Scientist: A tyrosine on a strand of Darcynin 2, from Actinomycetes, lies among the hydrophobic and charged residues facing this 64-residue minibinder.

The target is: MRYGIIIRYEFSPSWLQLDRAERNAHEEVFQREIVAPFSDKLSIRHFDAEAFATGFSDFFLVTTEDLRAYYYFIEKLRDSSFIANGWARIHDITIGIEDGYKEYERDLG

The starting binder is: SVDLDSASFQDVKKDMSPEGILLLRRMAEQGLLDASNPDLRRFLSQFFPKDIVDRIIAAAEEQQ

Predicted structure:
Amino acid sequence: MRYGIIIRYEFSPSWLQLDRAERNAHEEVFQREIVAPFSDKLSIRHFDAEAFATGFSDFFLVTTEDLRAYYYFIEKLRDSSFIANGWARIHDITIGIEDGYKEYERDLG
Amino acid sequence: SVDLDSASFQDVKKDMSPEGILLLRRMAEQGLLDASNPDLRRFLSQFFPKDIVDRIIAAAEEQQ
């Protein structure tokens, strides 16, 4: 069974005031330390949404069959420098089950 | 692992959507419904309303 998780978040003014080189360096650390360790179990894609949305600027789309890997990922994300330094704030998280109505119909017990 | 067919969980499931019940079952199967884990409430709160989270945790505690 495959899950889709949307993590909407907003970058703060303090993040946006860093120069591009500093932001790139922190993003590289984030990719290496937070994202890459889960790449065998989680598909994590980033989307810039600022031009299309209000109340958040970006989102991750996470797809996986392994909710335990997602648990460790999200806990590590919450402890990341982005959250700890106030550079980003999680707006909301939404989870869905890919074609979940088919699983529900099969499991009518 | 947690038994979702117990009386206490059957009561919680009555107020959950079919998709929510399926998610809860998969969490149980993957060992994520551990009432001794202090981070469980924060994790469940991503996906369930507060009253449901409180009742899931209470039911899991009864099985320890």
């Amino acid at each position: 069974m495959r899950y889709g998780i949307i993590i909407r978040y907003e970058f703060s003014p303090s993040w946006l005031q860093l120069d591009r080189a500093e932001r790139n360096a922190h993003e590289e650390v984030f990719q290496r330390e937070i994202v890459a360790p889960f790449s065998d179990k989680l598909s994590i894609r980033h989307f810039d949404a600022e031009a299309f949305a209000t109340g958040f600027s970006d989102f991750f789309l996470v797809t996986t069959e392994d909710l335990r890997a997602y648990y460790y990922f999200i806990e590590k994300l919450r402890d990341s420098s982005f959250i700890a330094n106030g550079w980003a704030r999680i707006h909301d998280i939404t989870i869905g089950i890919e074609d979940g109505y088919k699983e529900y119909e099969r499991d009518l017990g | 692992s947690v038994d979702l067919d117990s009386a206490s969980f059957q009561d919680v499931k009555k107020d959950m959507s079919p998709e929510g019940i399926l998610l809860l079952r998969r969490m149980a199967e993957q060992g994520l419904l551990d009432a001794s884990n202090p981070d469980l409430r924060r994790f469940l709160s991503q996906f369930f309303p507060k009253d449901i989270v409180d009742r899931i945790i209470a039911a899991a505690e009864e099985q320890q």

Colleague: All structures and binding outcomes here are computed, with no experimental measurement behind them.

Scientist: With the start as our baseline, would the binder's R26D variant be predicted to bind less well?

Colleague: No, it is predicted to bind better, and becomes the baseline. On binder helix 2, arginine rests against target M1 and Y3. Aspartate keeps both, reaches L67 and hydrogen-bonds to Y3, suggesting that a short acceptor suits this tyrosine.

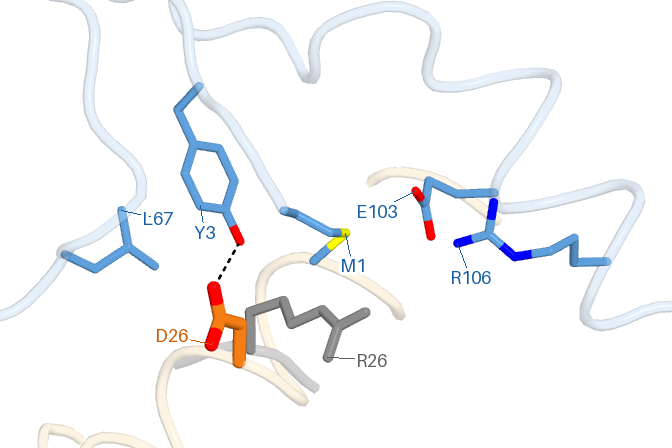
R26D near target M1, Y3 and L67, with the old side chain gray, the new orange and target residues blue. Only one of the repeated predictions is pictured each time, with dashes for its possible hydrogen bonds; the description keeps to bonds found in a majority of the models.

Scientist: Would D26F outcompete the baseline?

Colleague: No, it is expected to lose badly, with no reliable bound arrangement. Phenylalanine cannot make aspartate's hydrogen bond to target Y3, and its ring may crowd the site.

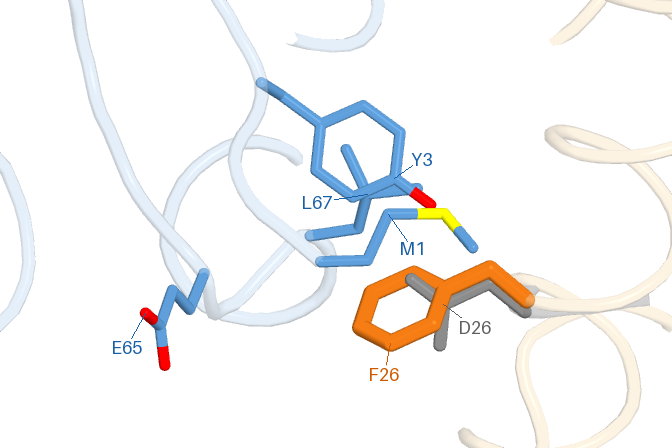
D26F near target M1, Y3 and L67.

Scientist: Is weaker binding expected from P18D/L22F?

Colleague: Yes, weaker binding is predicted. On helix 2, aspartate adds a hydrogen bond to target Y104, which proline only touches. Phenylalanine trades leucine's contacts with target I97 and E103 for Y104 and D107. The ring may fit less well, though either change could be responsible.

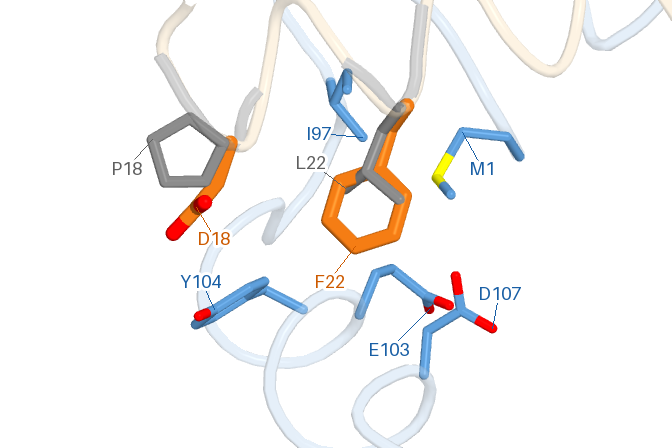
P18D/L22F near target I97, E103, Y104 and D107.

Scientist: Would G31K be expected to bind less well?

Colleague: No, about as well in the predictions, so glycine stays. Either loop residue hydrogen-bonds to target R68 through its backbone, which may explain why the side chain matters little.

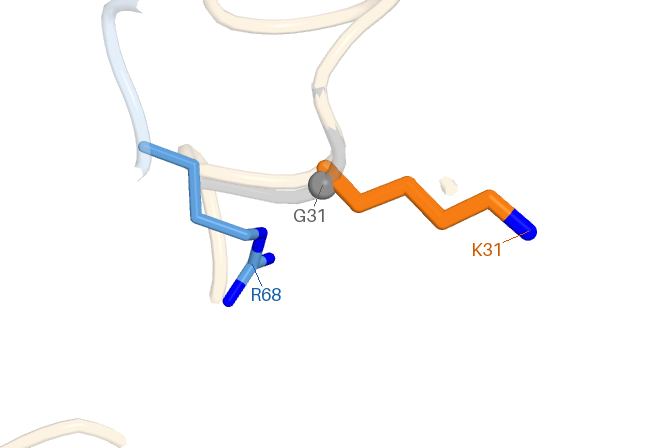
G31K beside target R68.

Scientist: Would L23T/N37D outcompete the baseline?

Colleague: No, it is predicted to lose heavily, and cannot be placed reliably. Threonine puts a hydroxyl where leucine meets target Y3, L67 and I95, while aspartate charges a loop position that hydrogen-bonds to target Y71. Either could be costly to bury.

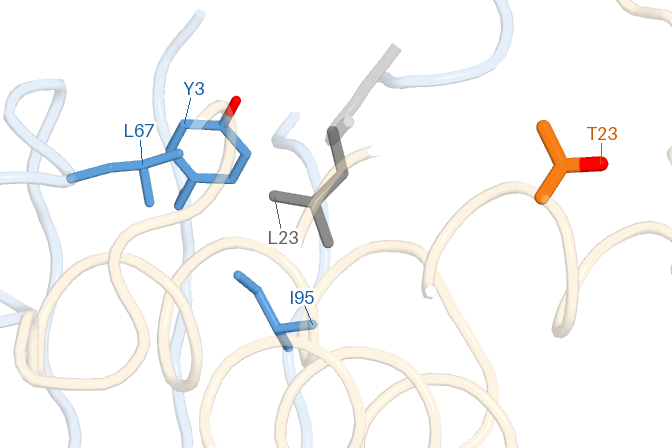
L23T on the earlier design's pose, near target Y3, L67 and I95.

Scientist: Is weaker binding predicted for Q30R?

Colleague: Yes, weaker binding is expected. At the end of helix 2, arginine keeps the backbone hydrogen bond to target R68 and bonds to the backbone of E65, while binder D26 loses touch with target L67. These contacts don't clearly explain the decline.

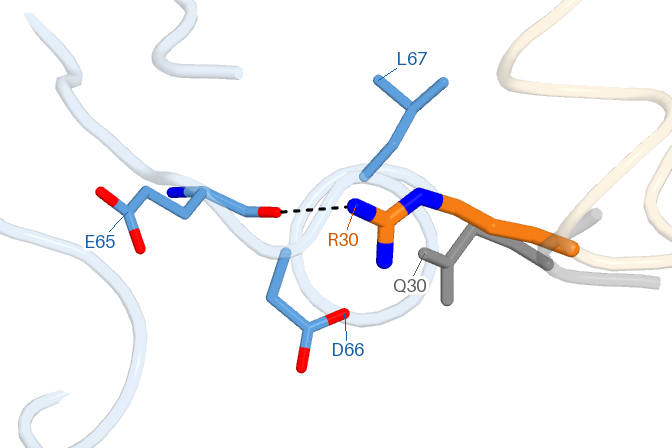
Q30R near target E65, D66 and L67.

Scientist: Would D26W/Q46W be expected to bind less well?

Colleague: Yes, far less well by prediction, with no dependable placement. The baseline residues hydrogen-bond to target Y3 and Y70, respectively. Bulky indoles may disrupt either contact.

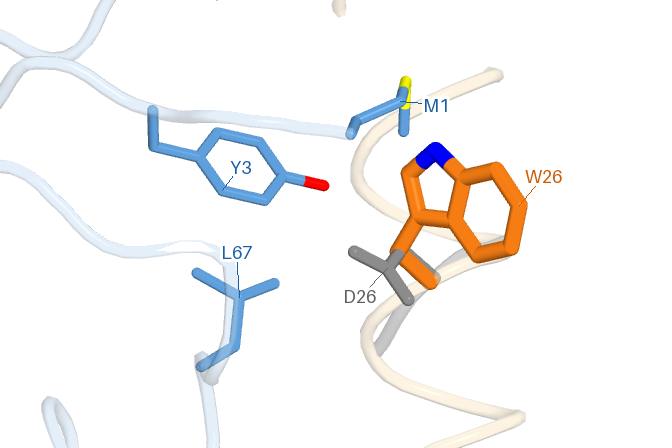
D26W on the earlier design's pose, near target M1, Y3 and L67.

Scientist: Would Q46G/F47W outcompete the baseline?

Colleague: No, it is expected to fall far behind. On helix 3, glycine gives up glutamine's hydrogen bond to target Y70 and contact with I74, and only grazes I93. Tryptophan retains phenylalanine's contacts with target Y70 and I95 and adds L67, apparently without compensating. Glycine may also loosen the helix.

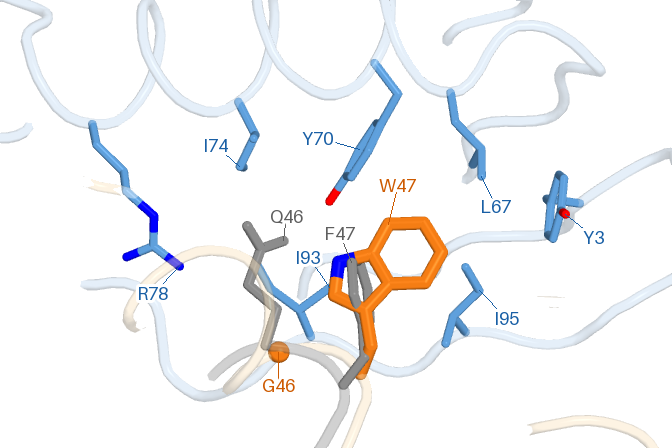
Q46G/F47W near target L67, Y70, I93 and I95.

Scientist: Is L22Y/L32K expected to bind less well?

Colleague: Yes, much weaker binding is predicted, and its position is uncertain. The binder's loop residue L32 lies against target L67, R68 and Y71, so lysine could bury a charge near another positive one. Tyrosine may also be too large between target M1, I97 and E103.

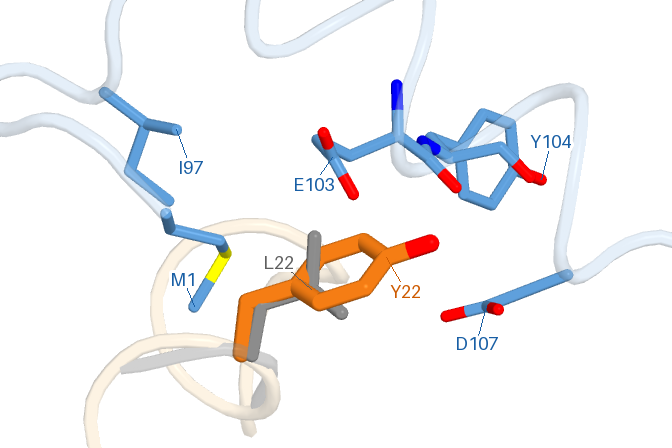
L22Y on the earlier design's pose, near target M1, I97 and E103.

Scientist: Would D39Y/Q46F bind less well in the predictions?

Colleague: Yes, predicted binding is far weaker, with no trustworthy complex. Tyrosine removes a negative charge near target E75, but phenylalanine cannot keep glutamine's hydrogen bond to target Y70. That loss, or either ring's bulk, may outweigh any relief.

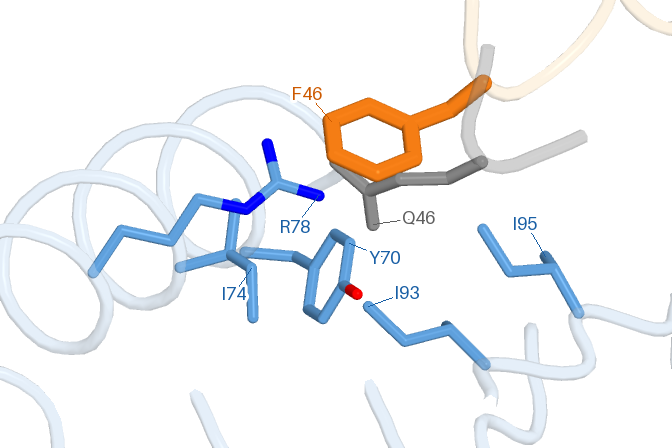
Q46F near target Y70, I74 and I93.

Scientist: Would L22I/D26L outcompete the baseline?

Colleague: No, it is predicted to lose by a wide margin, without a settled fit. Leucine cannot hydrogen-bond to target Y3 as aspartate does, and isoleucine's earlier branching may disturb packing against target M1 and I97.

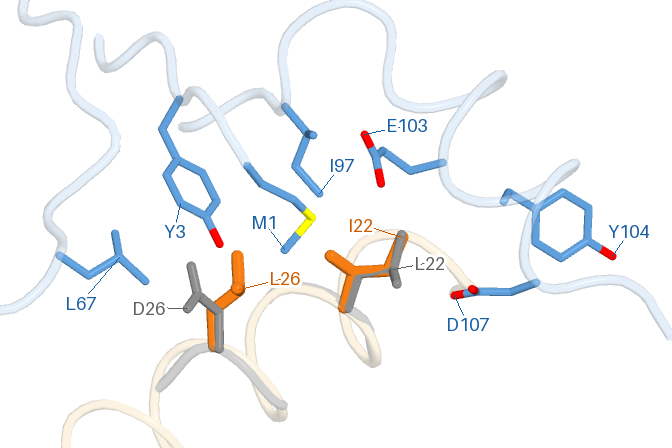
L22I/D26L on the earlier design's pose, near target M1, Y3 and I97.

Scientist: Is weaker binding expected from E19G/M27L?

Colleague: No, better binding is predicted, and both helix 2 changes join the baseline. Leucine settles against target L67, which methionine only brushes. Position 19 hardly meets the target either way. Closer hydrophobic packing may help, but neither change is tested alone.

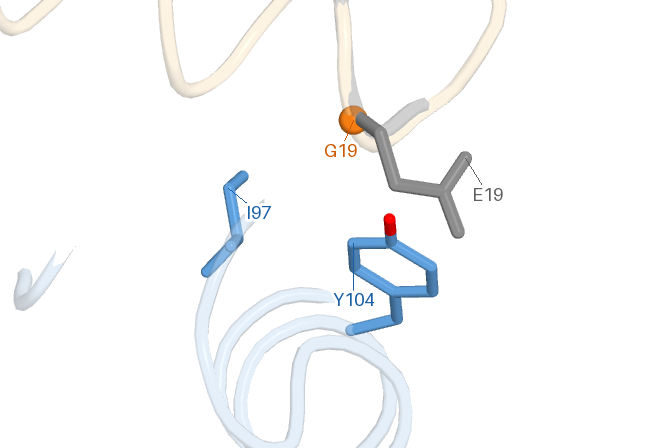
E19G near target I97 and Y104.

Scientist: Would D26E/R42K be expected to bind less well?

Colleague: Yes, far less well in the predictions, with no reliable placement. Both charges are conserved, so geometry probably matters. Glutamate may overreach target Y3, while lysine may not reproduce arginine's salt bridge from helix 3 to target E75.

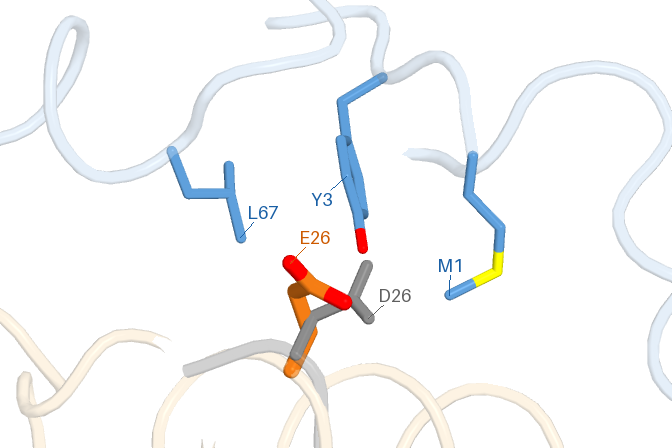
D26E near target M1, Y3 and L67.

Scientist: Would R42V/F43Y outcompete the baseline?

Colleague: No, a heavy loss is predicted. Valine forfeits the salt bridge to target E75 and most contact with R78. Tyrosine keeps phenylalanine's packing against target Y70, Y71 and I74 and adds a hydrogen bond to the L67 backbone. The missing bridge is a plausible cause, though not isolated.

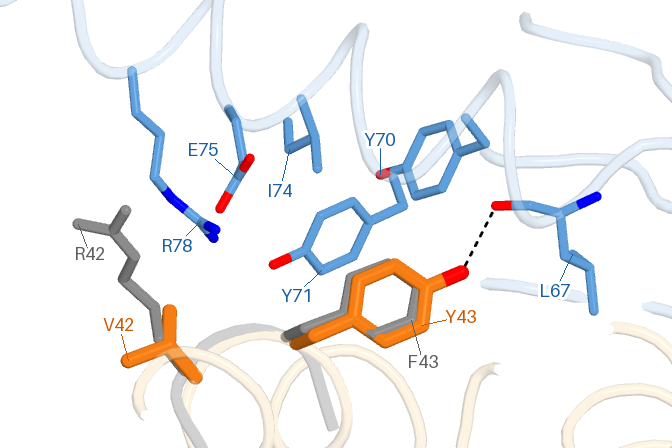
R42V/F43Y near target L67, Y71, E75 and R78.

Scientist: Is L23V/D39N predicted to bind less well?

Colleague: No, better binding is expected, and both changes carry forward. Valine stays against target Y3 and swaps I95 for I97. Asparagine removes the like charge beside target E75 and lies against both E75 and Y71. Reduced repulsion may help, though valine could contribute too.

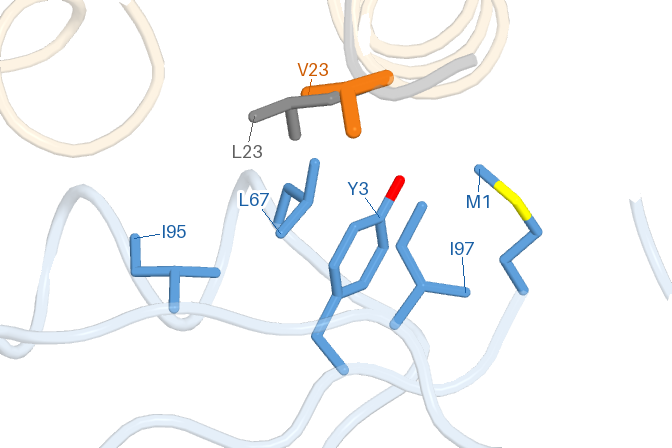
L23V near target Y3, I95 and I97.

Scientist: Would L22M/D26S be expected to bind less well?

Colleague: Yes, it is predicted to bind less well. Serine preserves the hydrogen bond to target Y3, but methionine lacks leucine's contact with target D107, and binder Q30 loses its bond to the target's E65 backbone. Bonding to Y3 alone seems insufficient.

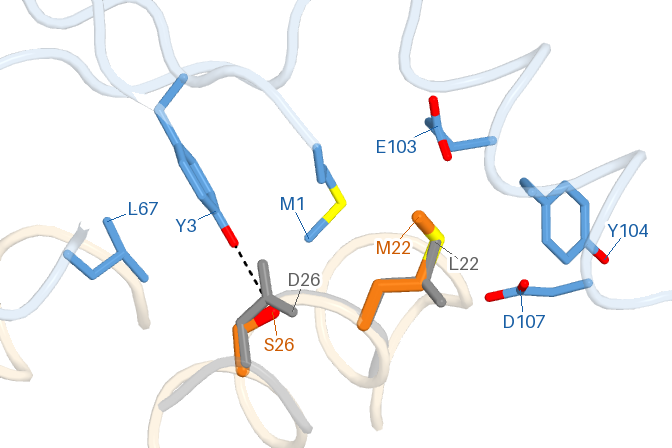
L22M/D26S near target M1, Y3 and D107.

Scientist: Which variant comes out best overall?

Colleague: The one carrying E19G/L23V/R26D/M27L/D39N, predicted to bind far better than the start, with a confidently modelled interface.

Its sequence is: SVDLDSASFQDVKKDMSPGGILVLRDLAEQGLLDASNPNLRRFLSQFFPKDIVDRIIAAAEEQQ

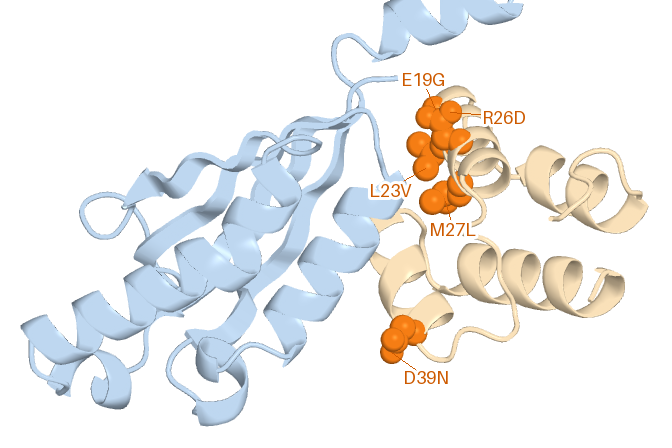
The final complex, with the target pale blue, the binder pale orange and side chains differing from the start as orange spheres.

Scientist: What does this target want from a binder?

Colleague: On helix 2, the predictions favor aspartate at 26, hydrogen-bonded to target Y3, the only gain traced to a single change. Around it they favor aliphatic residues: L22 against target M1 and Y104, V23 against Y3 and I97, and L27 against L67. Binder R25 pairs with target D107, and binder Q30 bonds to the target's backbone.

In the loop and helix 3, they favor hydrophobic L32, F43 and F47 over the target patch containing L67, Y70, Y71 and I95. Binder N37 and Q46 hydrogen-bond to those tyrosines, while R42 bridges to target E75 with neutral N39 alongside.

They disfavor bulk at binder position 26 and arginine at 30. Paired changes also suggest, less certainly, avoiding rings at 22 or 46, polar residues at 23 or 32, and replacing R42, even with lysine.